# Changing a minibinder against a SnoaL-like protein

The target is a SnoaL-like domain-containing protein from Cytophagales.

Target sequence: MKNILAIVFFSALIGCSSNSQNERTSNESSIRAVLDKQVVAWNDANINEFMKGYWKSDSILFIGSKITSGWDSTLVRYKRSYPDKAAMGKLRFEILRMDFTSSEACLVTGRYFLTREKDNPSGIFTLLFMRKNGQWVIVYDHTS

Starting binder: SKLSIEELAKKLMQLLKEGKVSLDAINAIVHANFPQFSDEDKALEDAVADIFLALKEGDDPEKDIIAVLKKLAAQ

Modelled complex:
């Protein structure tokens, strides 16, 4: 009786740990896929498609040299800051860490690199990803 | 429906009065009056973005909207 209970309890602990690891790996892959799609969209000079990585809501926050609130305002800011292919250049991300604060929220820290004819700007970003209706989207972006 | 530039500008100003300013709402109103542009046309997209900024931040949004619509009509 005692050994059967211990085996069942041990199996539940192992199963719970394995399930949590699989869930984190799946969520990490989904978040990386959002960022990969953003890079593809940017490198196709498609800012409208790039913006699909963000939660389409008035509530998102985009912080750079100034603070921009909402999806529409963020889209317009990108189009004004990057008016053509030369200004956009080619984008690459380097993910430094992913910190899950819950199963539904992840803080992503990374670097962006732009390759342009006139210069090669780079910087640090911090993104808060949240799962909205089964999809991971950016709700807070601080990029310097 | 086909509106004059001034009538179209007043219709867009109504979005501000109603608290319904969005790129989608502006595009729907402008594109209906300029059906010759495709959805992907840069001139249409730029006009919609300029109208959005005028409504959100402009000192004299109706004047700025009229100027944008005249420029779009000249395309």
């Amino acid at each position: 009786m005692k050994n059967i209970l211990a085996i069942v309890f041990f199996s539940a602990l192992i199963g719970c740990s394995s399930n949590s690891q699989n869930e984190r790996t799946s969520n990490e892959s989904s978040i990386r896929a959002v960022l990969d799609k953003q890079v593809v969209a940017w490198n196709d000079a498609n800012i409208n498609e790039f913006m699909k990585g963000y939660w389409k809501s008035d509530s998102i926050l985009f912080i750079g040299s100034k603070i921009t609130s909402g999806w529409d305002s963020t889209l317009v800011r990108y189009k004004r800051s990057y008016p053509d292919k030369a200004a956009m250049g080619k984008l690459r991300f380097e993910i430094l860490r992913m910190d899950f604060t819950s199963s539904e929220a992840c803080l992503v820290t990374g670097r962006y690199f732009l390759t342009r004819e006139k210069d090669n700007p780079s910087g640090i970003f911090t993104l808060l990803f949240m799962r909205k209706n089964g999809q991971w989207v950016i709700v807070y972006d601080h990029t310097s | 429906s086909k509106l004059s530039i001034e009538e179209l500008a007043k219709k867009l100003m109504q979005l501000l009065k109603e608290g319904k300013v969005s790129l989608d709402a502006i595009n729907a109103i402008v594109h209906a009056n300029f059906p010759q542009f495709s959805d992907e046309d840069k001139a249409l997209e730029d006009a919609v973005a300029d109208i959005f900024l005028a409504l959100k931040e402009g000192d004299d949004p109706e004047k700025d909207i009229i100027a944008v619509l005249k420029k779009l009509a000249a395309q």

Nothing here is measured: every structure and every effect on binding is a model's prediction.

## Design 1: S22D/F52L

The binder's Ser22, in a loop, grazes the target's Asp72, while Phe52, on helix 3, packs against the target's Asp72, Ser73 and Val76. In the model, S22D/F52L appears highly detrimental to binding.

Leu52 misses Ser73 and the binder shifts. Despite some new contacts elsewhere, its Leu23 leaves the target's Asp72 and Val76, and its Glu45 loses a salt bridge to the target's Lys79. The smaller side chain, or the new acid near Asp72, could be responsible.

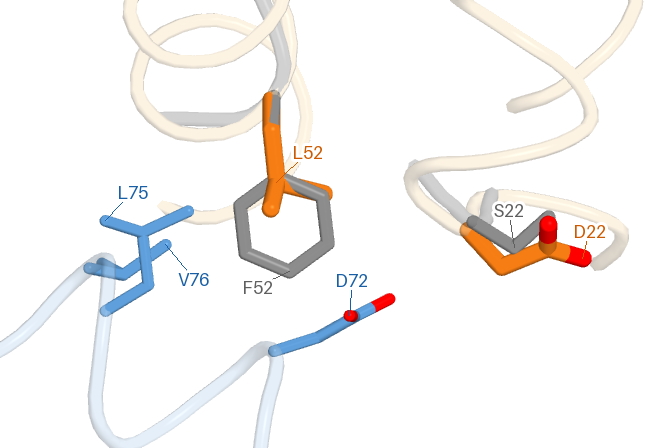
F52L and S22D by the target's Asp72, Leu75 and Val76, with the old binder overlaid on the new pose (old side chains gray, new orange, target blue). The close-ups each come from a single predicted structure, whose polar contacts are dashed; the text goes by what most predictions agree on, which may be fewer bonds.

## Design 2: D24A/D46E/A49F/L53E

The binder's Asp24 forms a salt bridge with the target's Lys56, Asp46 has no steady partner, and Ala49 and Leu53 rest on the target's Val76. These changes yield a binder predicted to grip more firmly, and it becomes the current lead.

Phe49 reaches both Val76 and Lys79, and Glu53 keeps its Val76 contact while pairing with the target's Arg80. Ala24 and Glu46 make no steady contact. Broader packing and better charge matching plausibly outweigh the lost bridge.

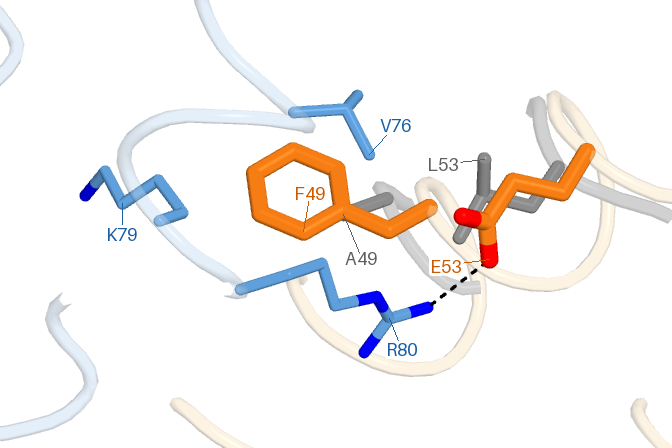
A49F and L53E beside the target's Val76, Lys79 and Arg80.

## Design 3: E53L/K71R

The binder's Glu53 touches Val76 and bridges to Arg80, while its Lys71, on helix 4, has no steady target contact. Should the binder carry E53L/K71R, its affinity is expected to hold about steady, so the lead stays.

Leu53 keeps the packing without the bridge, and Arg71 finds no partner. This particular charge pair seems dispensable.

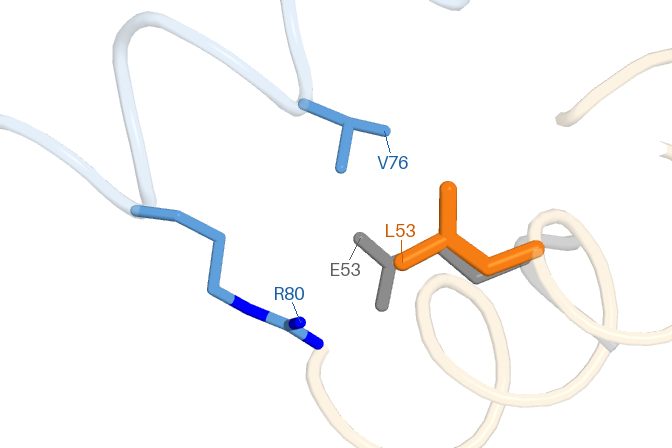
E53L with the target's Val76 and Arg80.

## Design 4: E45K/F52V

The binder's Glu45 pairs with Lys79, and Phe52 covers Asp72, Ser73 and Val76. Predicted binding after E45K/F52V is sharply reduced.

The model cannot place this binder reliably. A lysine facing a lysine and a valine too short to replace a ring are both plausible causes.

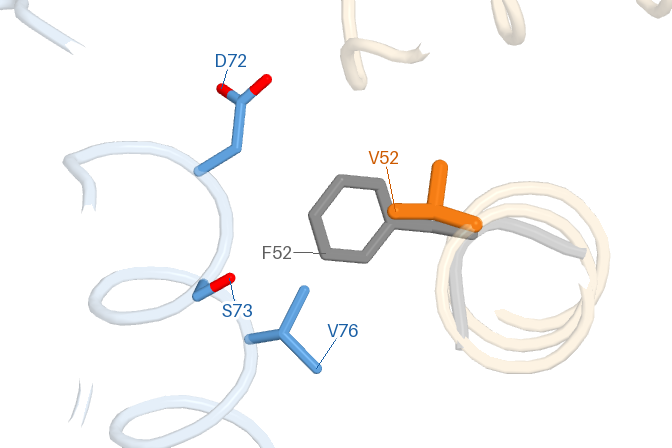
F52V overlaid on the earlier pose, by the target's Asp72, Ser73 and Val76.

## Design 5: N27H

The binder's Asn27, on helix 2, has no lasting contact with the target. Introducing N27H leaves predicted affinity essentially unchanged, and the change is not kept.

Histidine finds no partner either, so the position probably lies outside the working interface.

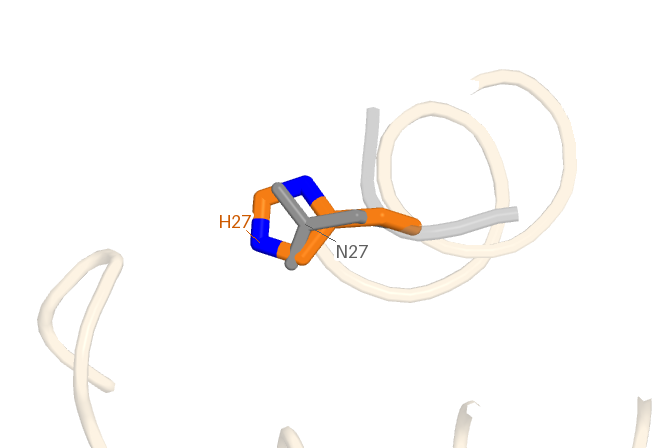
N27H, with no target residue close enough to draw.

## Design 6: A24D/E40D

Neither the binder's Ala24, on helix 2, nor its loop residue Glu40 touches the target steadily. The computed verdict on A24D/E40D is a gain, making this the current lead.

Asp24 restores the salt bridge to the target's Lys56, while Asp40 stays unengaged. The bridge is the likelier explanation, although the two changes are not tested separately.

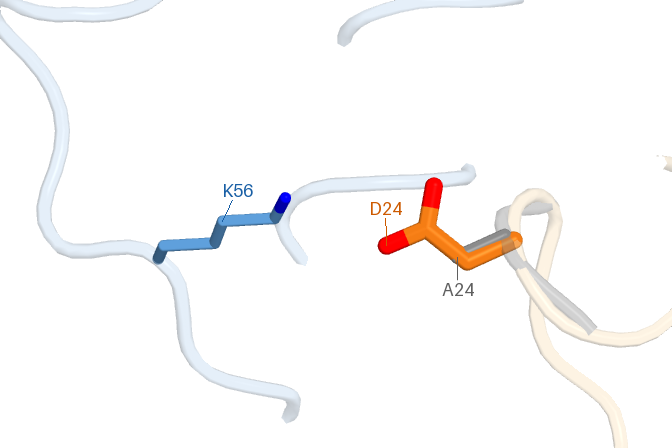
A24D and the target's Lys56.

## Design 7: D24Q/E46G/F49H/E53T

In the current lead, Asp24 pairs with the target's Lys56, Glu46 now joins Glu53 in bridging to Arg80, and Phe49 lies on Val76 and Lys79. This set of changes appears detrimental to modelled binding.

Gln24 and Gly46 lose their partners, His49 keeps the ring's contacts, and Thr53 offers Arg80 only a hydrogen bond. Stripping acids from opposite a positive surface probably hurts, and glycine may also loosen the helix.

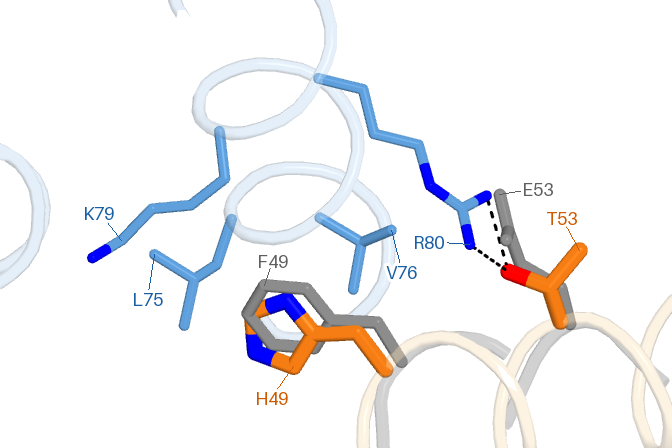
F49H and E53T near the target's Leu75, Val76, Lys79 and Arg80.

## Design 8: S22K/E46A/F49E/F52T

The binder's Ser22 brushes Asp72, Glu46 bridges to Arg80, and Phe49 and Phe52 both pack on Val76. The resulting binder is predicted to grip far less firmly than the current lead.

No dependable pose emerges. Replacing both rings with polar side chains likely removes much of the hydrophobic cover over Val76.

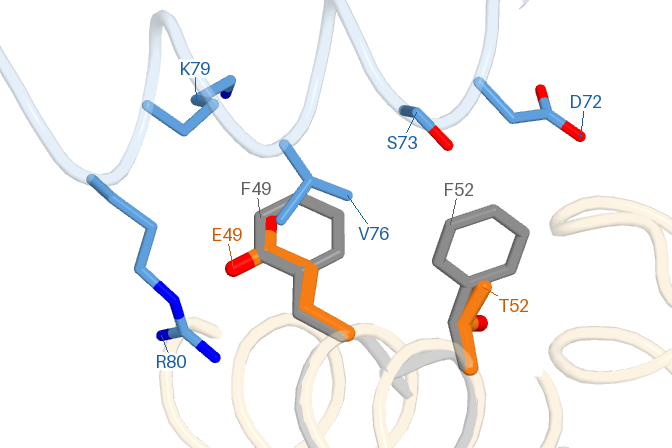
F49E and F52T overlaid on the earlier pose, by the target's Asp72, Ser73, Val76, Lys79 and Arg80.

## Design 9: L23Y/D24R/E46L/K56R

The binder's Leu23 packs on Asp72, Leu75 and Val76 and makes a backbone hydrogen bond to Asp72. Asp24 and Glu46 hold their salt bridges, and the binder's own Lys56 skims Ser73. With these four changes, affinity is expected to fall steeply.

Tyr23 preserves leucine's contacts, but Arg24 puts a positive charge beside the target's Lys56, and Leu46 hardly reaches Arg80. New contacts, including a hydrogen bond from the binder's Arg56 to the target's Ser69 backbone, apparently cannot offset the poorer charge match.

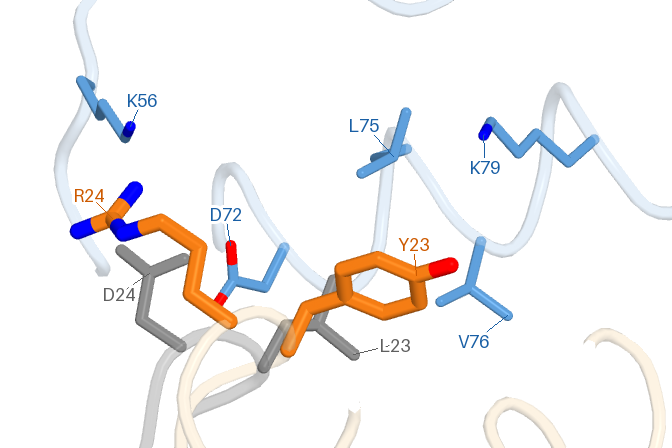
L23Y and D24R with the target's Lys56, Asp72, Leu75, Val76 and Lys79.

## Design 10: E45R

The binder's Glu45, on helix 3, forms a salt bridge with Lys79. After E45R, computed binding is greatly reduced.

Arg45 sits close to Lys79, so attraction presumably turns into repulsion. Because this change comes alone, it shows that a positive residue here can be enough to cause a large predicted loss.

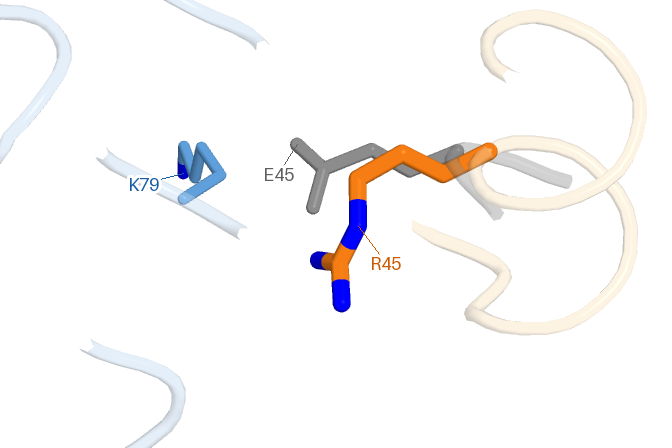
E45R and the target's Lys79.

## Design 11: S22T/E45R/F49R/D50Y

The binder's Ser22 lightly touches Asp72, Glu45 pairs with Lys79, Phe49 covers Val76 and Lys79, and Asp50 pairs with Arg80. Introducing these changes greatly decreases predicted affinity.

The binding pose becomes uncertain. E45R is costly by itself, and adding another arginine while removing another acid probably deepens the mismatch with Lys79 and Arg80.

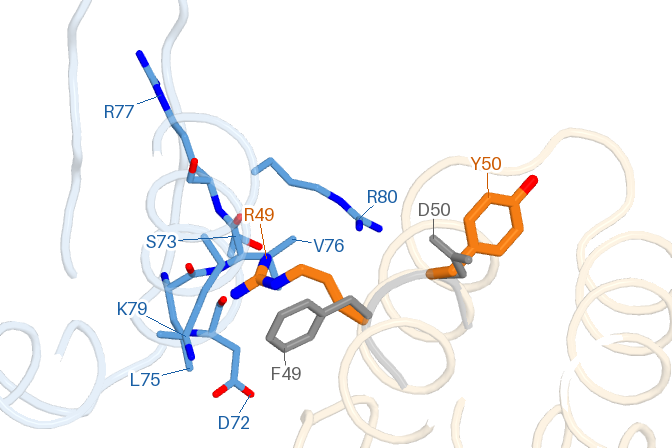
F49R and D50Y overlaid on the earlier pose, among target residues including Val76, Arg77, Lys79 and Arg80.

## Design 12: D24S/E46D/F49A/F52Y

The binder's Asp24 and Glu46 bridge to the target's Lys56 and Arg80, while Phe49 and Phe52 share Val76. The model's verdict on this combination is a heavy loss.

Ser24 and the shorter Asp46 lose their bridges, and Ala49 only grazes the target. Tyr52 keeps the ring's packing and adds a hydrogen bond to Ser73, so the damage may well come from the other changes.

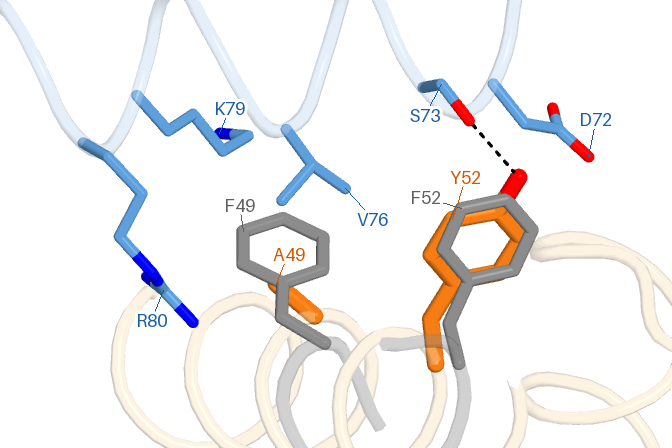
F52Y and F49A by the target's Asp72, Ser73, Val76, Lys79 and Arg80.

## Design 13: F49M

The binder's Phe49 packs against Val76 and Lys79. F49M appears beneficial to predicted binding and becomes the current lead.

Met49 keeps those contacts and extends to Arg80, while the binder's Glu45 now also packs on Lys79. A flexible hydrophobic chain probably fits along the nonpolar stems of lysine and arginine better than a rigid ring does.

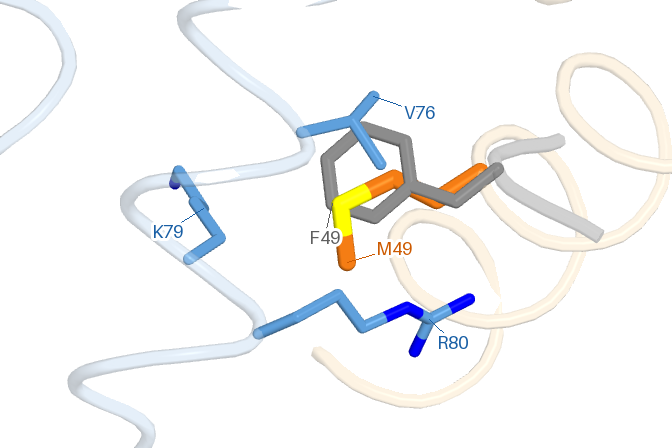
F49M with the target's Val76, Lys79 and Arg80.

## Design 14: F52M

The binder's Phe52 spans Asp72, Ser73 and Val76. F52M yields a binder expected to hold the target much less firmly than the current lead.

Met52 retains only the Asp72 contact. The swap that suits position 49 does not transfer, likely because this spot needs the broad face of a ring.

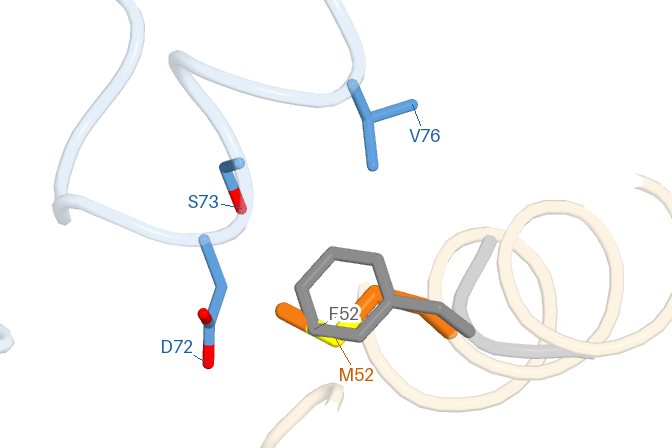
F52M beside the target's Asp72, Ser73 and Val76.

## Design 15: S22T/E45M

The binder's Ser22 sits lightly against Asp72, and Glu45 both packs on Lys79 and pairs with its charge. Should the binder carry S22T/E45M, the model expects its affinity to fall.

Thr22 behaves much like serine, while Met45 keeps the packing but cannot form the bridge. That suggests the negative charge matters at position 45, beyond simply filling space.

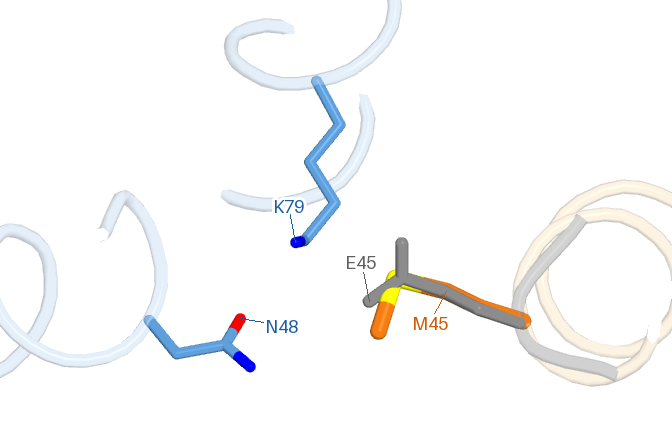
E45M near the target's Asn48 and Lys79.

## Design 16: L23Y/E45K/M49Q/E53I

The binder's Leu23, Met49 and Glu53 all touch Val76, with Glu53 also bridging to Arg80 and Glu45 to Lys79. Modelled binding after these changes is severely reduced.

The model settles on no trustworthy pose. Lys45 is the leading suspect, given the result with arginine there, though the more polar Gln49 may contribute.

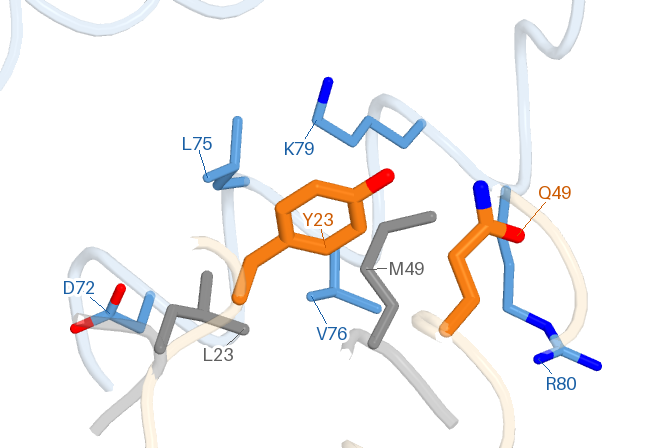
L23Y and M49Q with the target's Asp72, Leu75, Val76, Lys79 and Arg80.

## Design 17: E45D

The binder's Glu45 lies along Lys79 and forms a salt bridge with it. Introducing E45D leaves computed affinity about the same, so the lead keeps glutamate.

Asp45 gives up the packing but holds the bridge. Charge seems to matter more than length here.

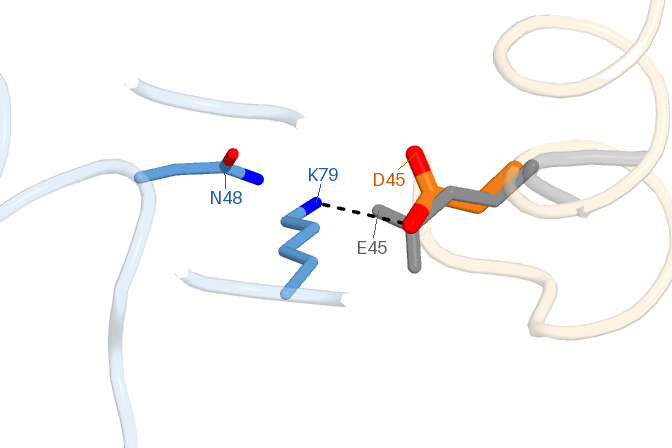
E45D near the target's Asn48 and Lys79.

## Design 18: E45Q/E46D/D50A/E53L

The binder's Glu45 pairs with Lys79, while Glu46, Asp50 and Glu53 cluster around Arg80. The predicted verdict is a large loss.

All those salt bridges disappear. Leu53 packs on Val76 and Arg80, but Met49 slips off Arg80. Giving up the bridge at position 53 is tolerated in design 3, whereas dismantling the whole network apparently is not.

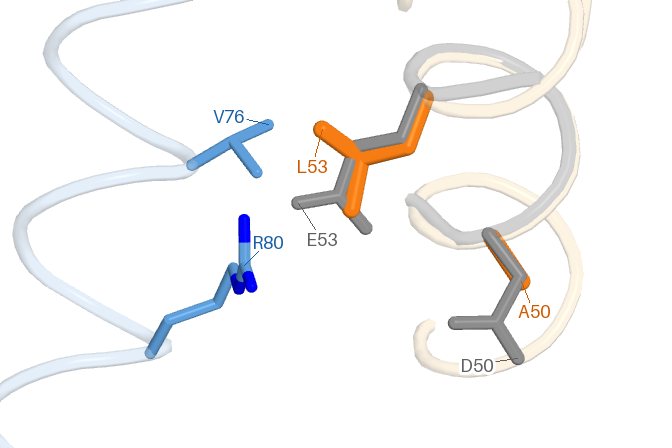
E53L and D50A with the target's Val76 and Arg80.

## Design 19: S22K

The binder's Ser22 makes only glancing contact with Asp72. In the model, S22K appears inconsequential for binding, and it is not carried forward.

Lys22 forms salt bridges with the target's Asp58 and Asp72, so the contacts alone do not explain the flat result. Exposed charge pairs may gain little over staying in water.

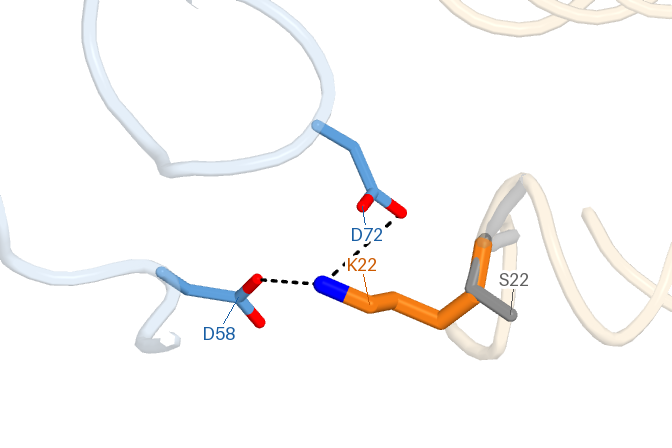
S22K with the target's Asp58 and Asp72.

## The final binder

The best binder overall is design 13, which differs from the start by E40D/D46E/A49M/L53E. It is predicted to bind far better than the starting binder, with a confidently modelled interface.

Final sequence: SKLSIEELAKKLMQLLKEGKVSLDAINAIVHANFPQFSDDDKALEEAVMDIFEALKEGDDPEKDIIAVLKKLAAQ

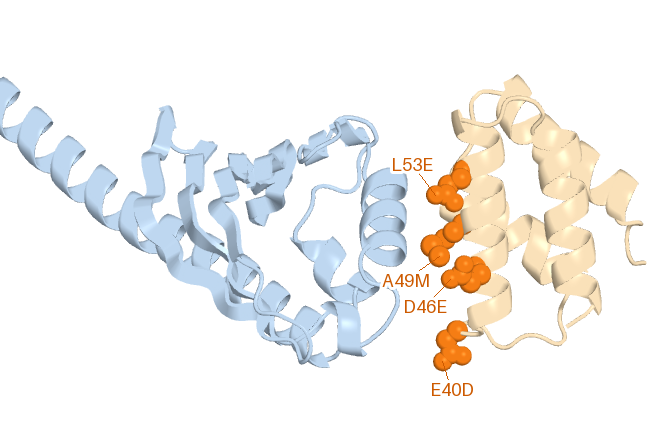
The final complex, with the target pale blue, the binder pale orange and side chains that differ from the start as orange spheres.

## What this target wants from a binder

The predictions favor hydrophobic cover over the target helix around Val76, supplied by binder positions 23, 49 and 52. Leu23 packs there and anchors its backbone to Asp72. Position 49 does best with flexible methionine, ahead of phenylalanine. Position 52 favors phenylalanine: methionine alone is very costly, and tyrosine keeps the contacts but is never tested by itself.

Around that patch, the predictions favor acids facing the target's positive residues. Binder position 45 takes glutamate or aspartate opposite Lys79, Asp24 meets the target's Lys56, and Glu46, Asp50 and Glu53 surround Arg80. Position 46 seems to need glutamate's reach, while position 53 also tolerates leucine. The single changes at 22 and 27 offer no predicted benefit.

The model argues against a positive charge at 45 and probably at 24, losing the ring at 52, small or charged residues at 49, and removing several acids at once.